# Fitting a helical minibinder to a MoaD/ThiS family protein

An exposed patch of aromatic side chains bordered by charged and polar groups poses a double problem: a binder must cover the rings while accommodating neighbours that interact well with water. The site examined here, on a MoaD/ThiS family protein from unclassified Anaerolineae, was of this kind. All structures and binding effects below were computed, not measured.

Target sequence: MNVNFYATLRLITGKKTVSLDHLPDGVTVREVLEECFKLYPALRAELMKNDQEMLGHVHFFVNGRDVPYLPDVLETRISRSDKLDVFPAVGGGSGWGNGW

Starting binder, 67 residues: MVEKIKKLIRKYPLDKKLADRLIELIDKHGDEDEDVKAVYMLYRFYVKRGEASDEVIETLIQILEYA

Modelled complex:
């Protein structure tokens, strides 16, 4: 499955798209993120507030739908055919979920 | 898609210099560029929430500059 990274995240990955072809259909968004963090440890600080939550204004879109607004959030299950787009904190600020 | 983005930017005219720069980059990349498609998706998300800002526009510019 393919994960598309944008903006400054590409400085960390060195490429637009990271392929995780060993992951089966039905893995969670969390499992996808953890595999990305194994490959590119610096991504964790850019995307995660803690082990349970992404940073505010960070976006992980599954077919154009942002993960924090999906019912299962990080436990959302995805398939190899889903379009995965990951953006750094939009607007230069993290912490929408922190009461800014 | 380019025209849809331009209409959206003009409807919510934040900083003119930022808007003009974003439009210039969108025109440079063209309608079928995946980064332009991503910019449209992301801006529409913020506009629908009433949360579009100059900072959002700056991030969109960054996306296209790193394309």
């Amino acid at each position: 499955m393919n994960v598309n990274f944008y903006a400054t995240l590409r400085l960390i990955t060195g490429k637009k798209t990271v392929s995780l072809d060993h992951l089966p259909d039905g893995v969670t968004v969390r499992e996808v993120l953890e595999e990305c963090f194994k490959l590119y440890p610096a991504l964790r600080a850019e995307l995660m507030k803690n082990d349970q939550e992404m940073l505010g204004h960070v976006h992980f879109f599954v077919n154009g739908r942002d993960v924090p607004y999906l019912p299962d959030v990080l436990e959302t299950r995805i398939s190899r055919s889903d379009k995965l787009d990951v953006f750094p904190a939009v607007g230069g600020g993290s912490g929408w979920g922190n009461g800014w | 898609m380019v025209e849809k983005i331009k209409k959206l930017i003009r409807k919510y005219p934040l900083d003119k210099k930022l808007a003009d720069r974003l439009i210039e980059l969108i025109d440079k990349h063209g309608d079928e560029d995946e980064d332009v498609k991503a910019v449209y998706m992301l801006y529409r998300f913020y506009v629908k929430r009433g949360e579009a800002s100059d900072e959002v526009i700056e991030t969109l510019i960054q996306i296209l500059e790193y394309a």

In the starting model, binder helix 3 lay across target strand residues Y6, H59, F61 and F87, while helix 4 reached target A7, T8, L11, V90 and G91. Each round applied script-chosen mutations to the running best, initially the starting binder.

## Helix 3 and the aromatic patch

In round 1, the model output for L42S+Y46H+E51Y was greatly impaired binding. Binder L42 had rested on target H59, F61, F87 and V90, and binder Y46 had hydrogen-bonded to target H59. The variant could not be placed reliably. Smaller, more polar side chains probably covered the rings poorly, although the mutations were not tested separately.

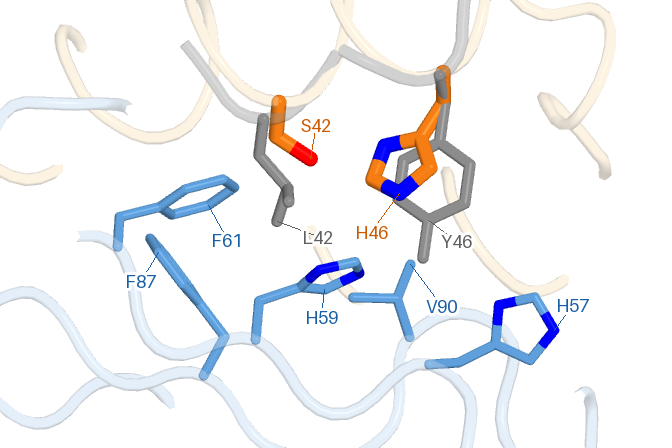
L42S+Y46H laid onto the earlier pose near target H59, F61 and F87, with old side chains gray, new ones orange and target residues blue. The close-ups each come from a single predicted structure, whose polar contacts are dashed; the text counts only contacts that most of the models share.

Round 2 evaluated D35S+E51Q+A67L, predicted to bind more loosely than the running best. Binder D35 had formed a salt bridge with target R10, whereas binder E51 and A67 had made little or no contact. No dependable pose emerged, but losing the charge pair was a plausible cost of neutral serine.

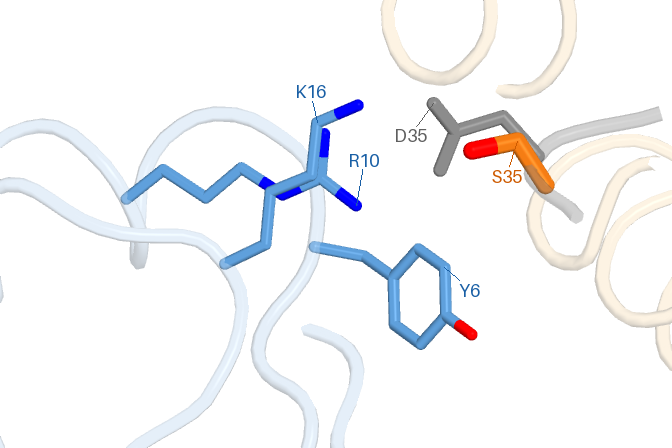
D35S beside target Y6, R10 and K16.

## Helix 4 and the edges of the site

By the model's reckoning, the round 3 variant, E51Q+T59A+Y66D, was a weaker binder than the running best. Aspartate kept none of binder Y66's packing against target A7, T8 and L11, and binder I63 lost target F87. Binder A59 still touched target V90 but lacked threonine's hydrogen bond to the target G91 backbone. Removing the broad tyrosine ring may have been the larger cost.

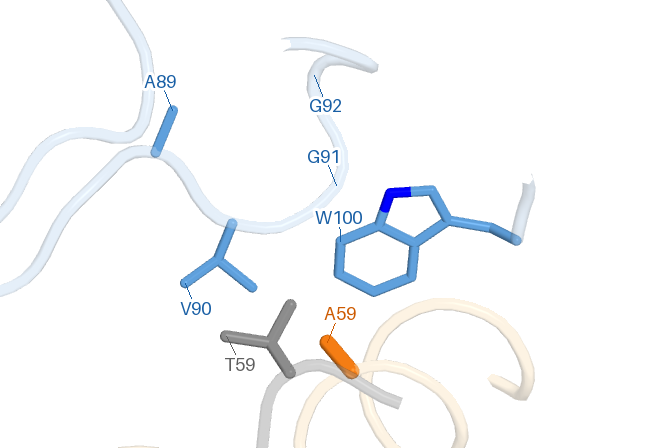
T59A beside target A89, V90 and G91.

For R49N+E51M+A67D, in round 4, the model returned impaired binding. Binder R49 had both packed against and hydrogen-bonded to target Y69, which the shorter asparagine scarcely reached. Binder M51 and D67 only grazed target H57 and R10, respectively, apparently too little to compensate.

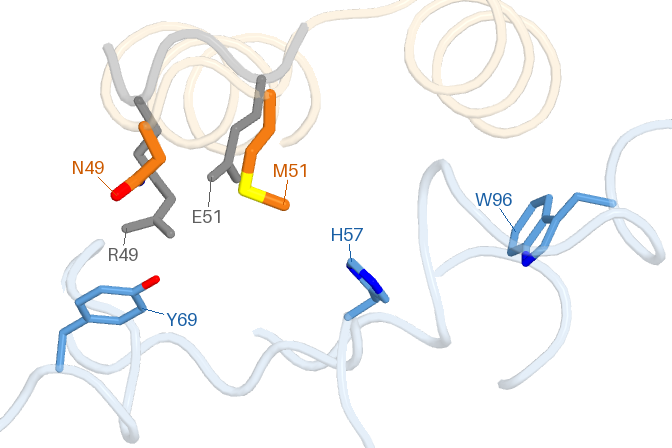
R49N+E51M beside target H57, Y69 and W96.

## Across the strand surface

Round 5 tested F45L+Y46N+T59R, and the computed binding was far looser than that of the running best. Binder F45 had spanned target H59, F61, D66 and Y69, with binder Y46 alongside. The new arrangement was unresolved. Removing both rings probably thinned the packing, and arginine may have fitted poorly beside nonpolar target V90.

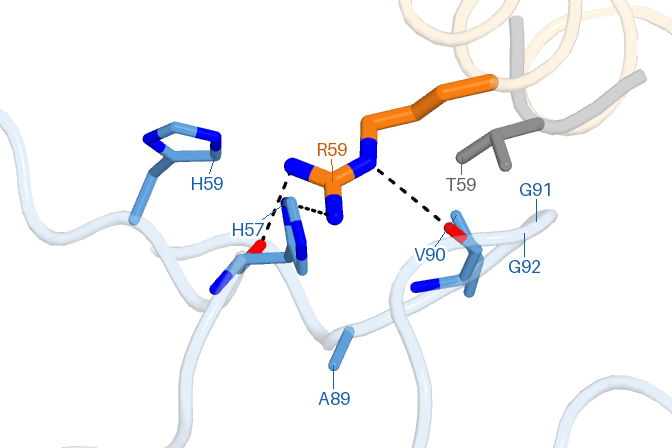
T59R beside target H59, V90 and G91.

The model rated D35E+Y46F+I63V, in round 6, weaker than the running best. The longer binder E35 formed salt bridges with target R10 and K16, and both it and binder V63 touched target Y6. Binder F46 kept its packing but, lacking a hydroxyl, lost the hydrogen bond to target H59. Binder A38 also lost target F87, binder L42 lost target H59, and binder T59 lost its hydrogen bond. The gains at the edge seemed not to offset these losses.

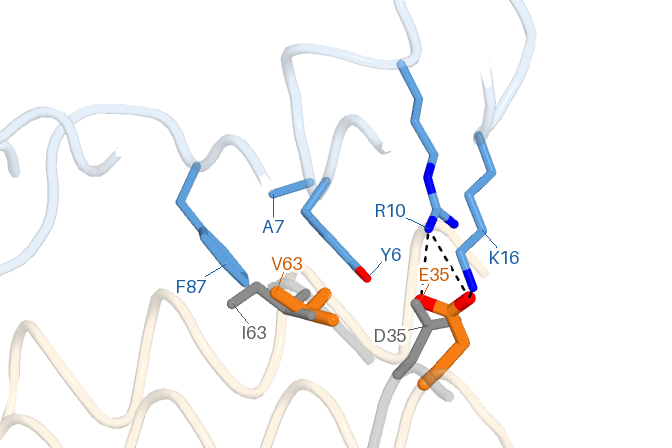
D35E+I63V beside target Y6, R10, K16 and F87.

In round 7, the prediction for D35E+A38Q+E51Q was severely impaired binding. The methyl group of binder A38 had sat against target Y6 and F87. A longer, polar glutamine might have crowded those rings, though there was no trustworthy pose to confirm it.

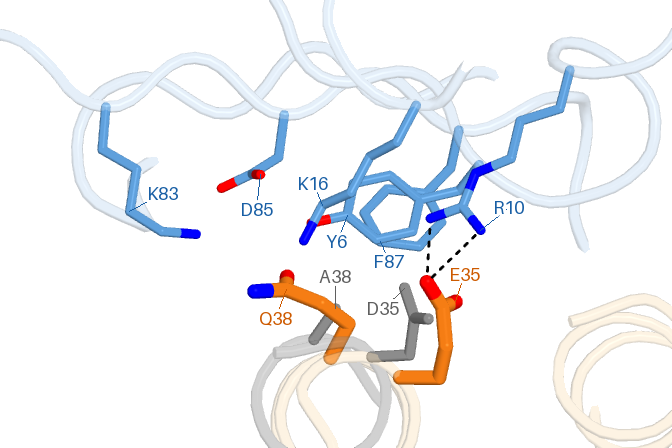
A38Q+D35E beside target Y6, R10, K16 and F87.

## The target V90 loop and the binder scaffold

Round 8 evaluated D20N+H29Y+S53N+T59A, predicted to bind more tightly than the running best, and all four mutations were carried forward. Only binder position 59 held a steady target contact: alanine stayed against target V90 without the hydrogen bond to target G91. Binder Q62 gained packing on target T8, while binder L42 and V56 lost theirs on target V90. These shifts did not clearly explain the gain, but the hydrogen bond appeared dispensable, pointing further to Y66D as the liability in round 3.

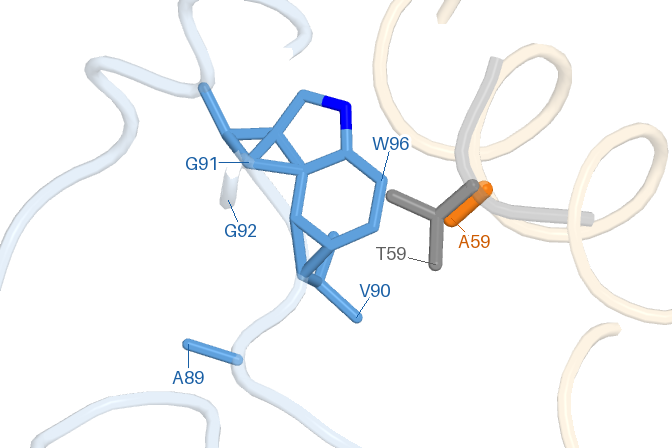
T59A beside target V90, G91 and W96.

By the model's estimate, I26A+R44S+V47A, in round 9, was stronger than the running best, and it took over that role. None of these binder positions steadily touched the target before or after, although binder D35 gained packing on target Y6. The smaller side chains may have altered how the helices settled together; the contacts gave no direct explanation.

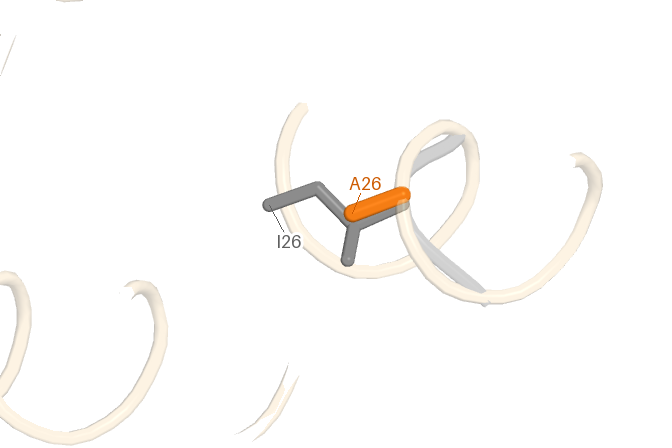
I26A, with no target residue close enough to be drawn.

Model output for E32D+D33S+K48E, in round 10, was essentially unaltered binding, and the mutations were not kept. Neither old nor new side chains engaged the target steadily, which may explain why the charge changes were tolerated. Binder D35 lost its packing on target Y6 at no evident cost.

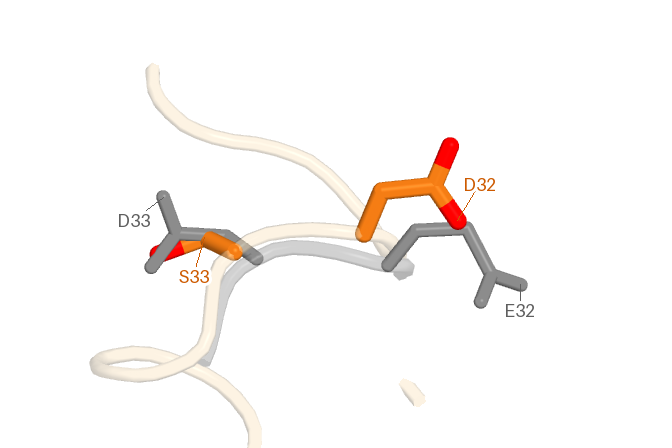
E32D+D33S, with no target residue within drawing range.

## The contact faces of helices 3 and 4

Round 11 examined R49E+I63L+Y66K, modelled as a far looser binder than the running best. Binder R49 had held target Y69, and binder I63 had lain against target Y6 and F87. Binder Y66 had covered target A7, T8 and L11, with a backbone hydrogen bond to target R10. The variant's placement was uncertain, possibly because both ends of the interface were disturbed together.

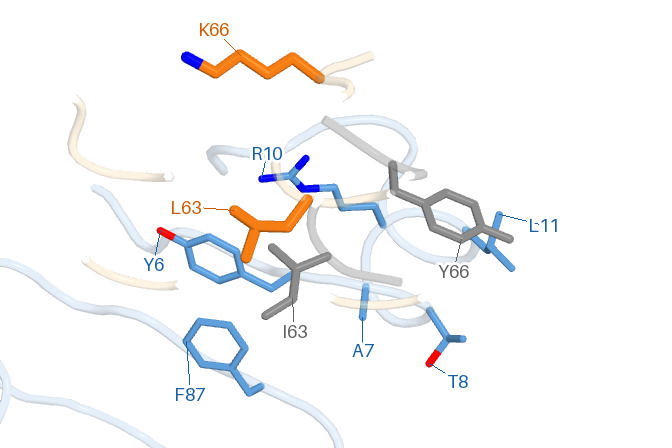
I63L+Y66K beside target Y6, T8, L11 and F87.

The model judged L42F+E55Q+Q62S+Y66Q, in round 12, much weaker than the running best, and did not settle on a pose. Phenylalanine may have been too bulky for binder L42's place among target H59, F61 and F87. Alternatively, shortening binder Q62 and removing the Y66 ring could have uncovered target A7 and T8.

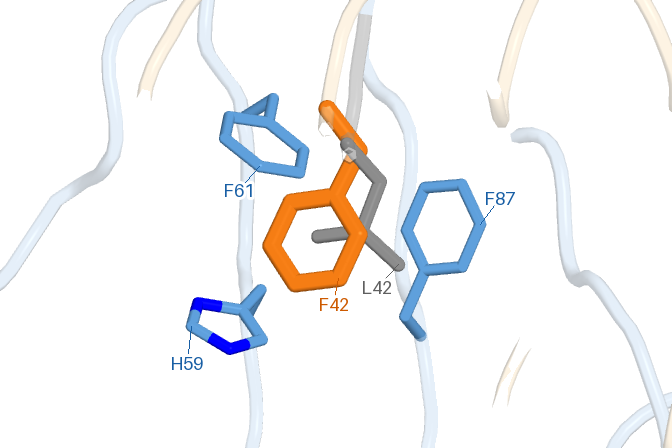
L42F beside target H59, F61 and F87.

For Y46I+V56F+I63V, in round 13, the computed result was sharply impaired binding. Isoleucine could not reproduce binder Y46's hydrogen bond to target H59, and valine offered less surface to target Y6 and F87. Phenylalanine added bulk where binder V56 had only brushed target V90. Without a reliable structure, these remained possible causes.

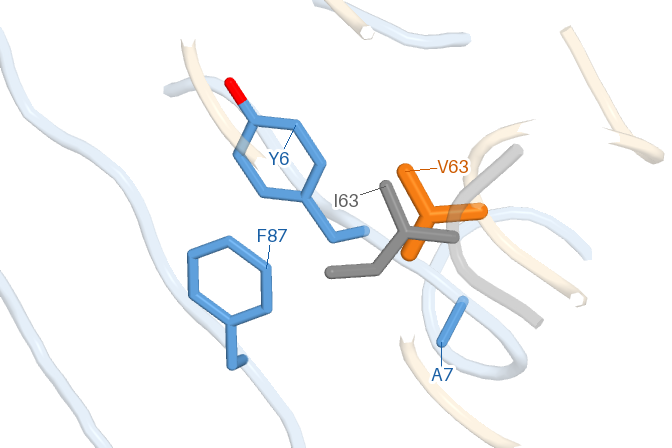
I63V beside target Y6, A7 and F87.

Round 14 assessed L42I+F45I+Y46F+Q62R, expected to bind far more loosely than the running best. Binder L42, F45 and Y46 had clustered around target H59, and binder Q62 had met target A7 and T8. No convincing complex resulted, although the helix 3 replacements were all hydrophobic. Shape and hydrogen bonding may therefore have mattered, or the new arginine may have been unfavorable near target R10.

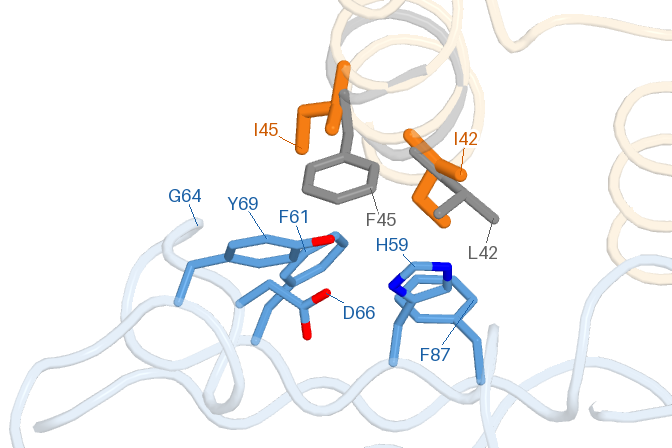
F45I+L42I laid onto the earlier pose near target H59, F61, Y69 and F87.

By the model's reckoning, N20D+R49N+Y66N, in round 15, was far weaker than the running best. N20D restored a starting residue outside the interface. The asparagines replaced large side chains that had reached target Y69 on one side and target A7, T8 and L11 on the other. The new contacts were undetermined, but the result agreed with rounds 3, 4 and 11.

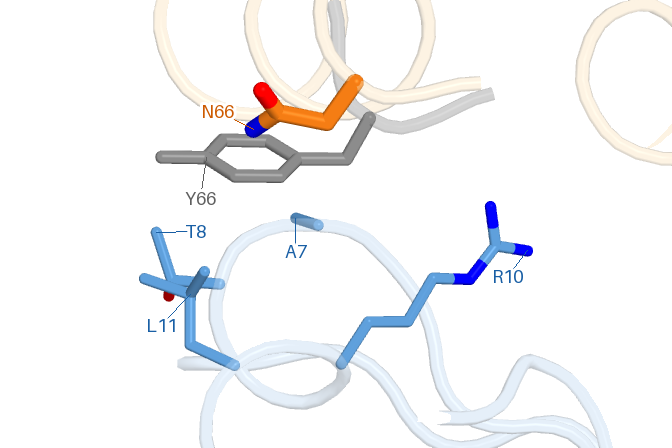
Y66N laid onto the earlier pose near target A7, T8, R10 and L11.

## Behind and within the aromatic contacts

In round 16, the model output for K11Q+D27E+Y43F was improved binding, and the variant became the running best. These residues, on binder helices 1, 2 and 3, had no lasting target contact in either form. The contacts did not explain the gain; an effect on the binder's own fold was one possibility.

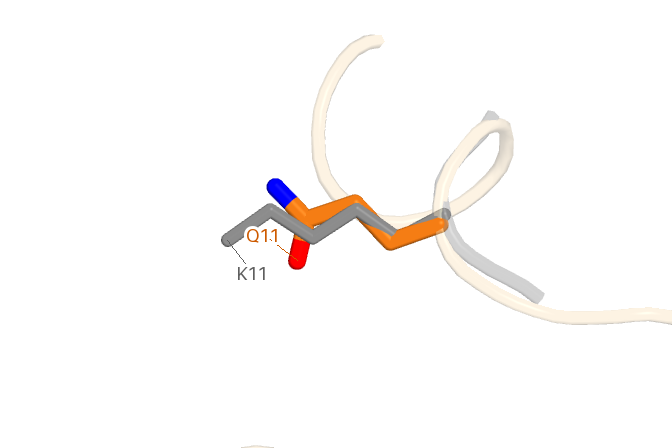
K11Q, with no target residue near enough to be shown.

Round 17 evaluated F45Y+Y46F+I63Y, predicted to bind much more loosely than the running best. The mutations added a hydroxyl where binder F45 had met target F61 and D66, removed the one bonded to target H59, and introduced a large ring where binder I63 had met target Y6 and F87. Crowding and the lost hydrogen bond were plausible causes, but the pose was too uncertain to tell.

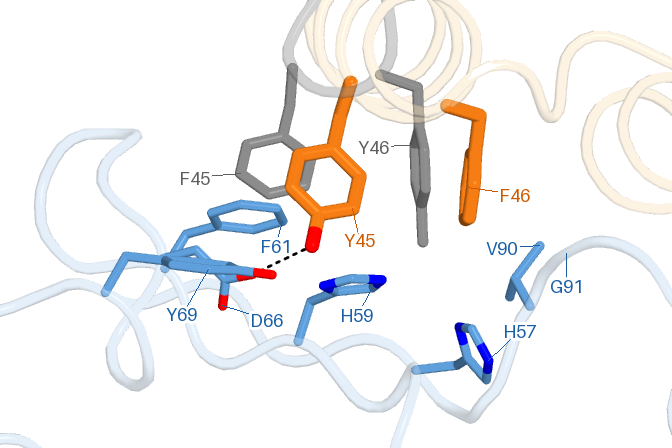
F45Y+Y46F beside target H59, F61, D66 and Y69.

## The whole interface

The best design overall came from round 16 and carried K11Q+D20N+I26A+D27E+H29Y+Y43F+R44S+V47A+S53N+T59A. It was predicted to bind far better than the starting binder, with a confidently modelled interface. Of its mutations, only T59A lay at a steady target contact.

Final sequence: MVEKIKKLIRQYPLDKKLANRLIELAEKYGDEDEDVKAVYMLFSFYAKRGEANDEVIEALIQILEYA

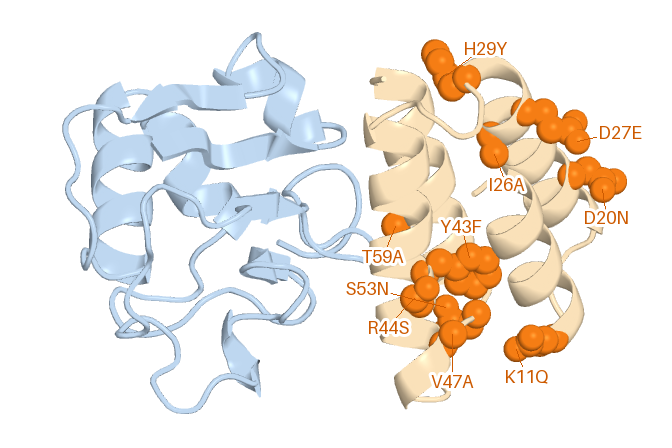
The final complex, with the target pale blue, the binder pale orange and side chains that differ from the start as orange spheres.

The predictions favored a closely fitted hydrophobic face on binder helix 3: small A38 against target Y6 and F87, flexible M41 against target F61, D85 and F87, and aliphatic L42 and aromatic F45 over target H59 and F61. M41 was never varied. Around this face, they favored an acidic binder D35 paired with target R10, the hydroxyl-bearing ring of binder Y46 at target H59, and a long hydrogen-bonding binder R49 at target Y69. On helix 4, binder I63 supplied branched nonpolar packing on target Y6 and F87, binder Q62 and aromatic Y66 covered the region around target T8, and binder A59 sufficed against target V90.

Because mutations always came in groups, these individual preferences remained inferences. The predictions argued against adding bulk at binder positions 38, 42 and 63, removing the charge at 35 or the hydroxyl at 46, shortening R49, or giving up the rings at 45 and 66. They favored preserving this contact face while varying the scaffold behind it.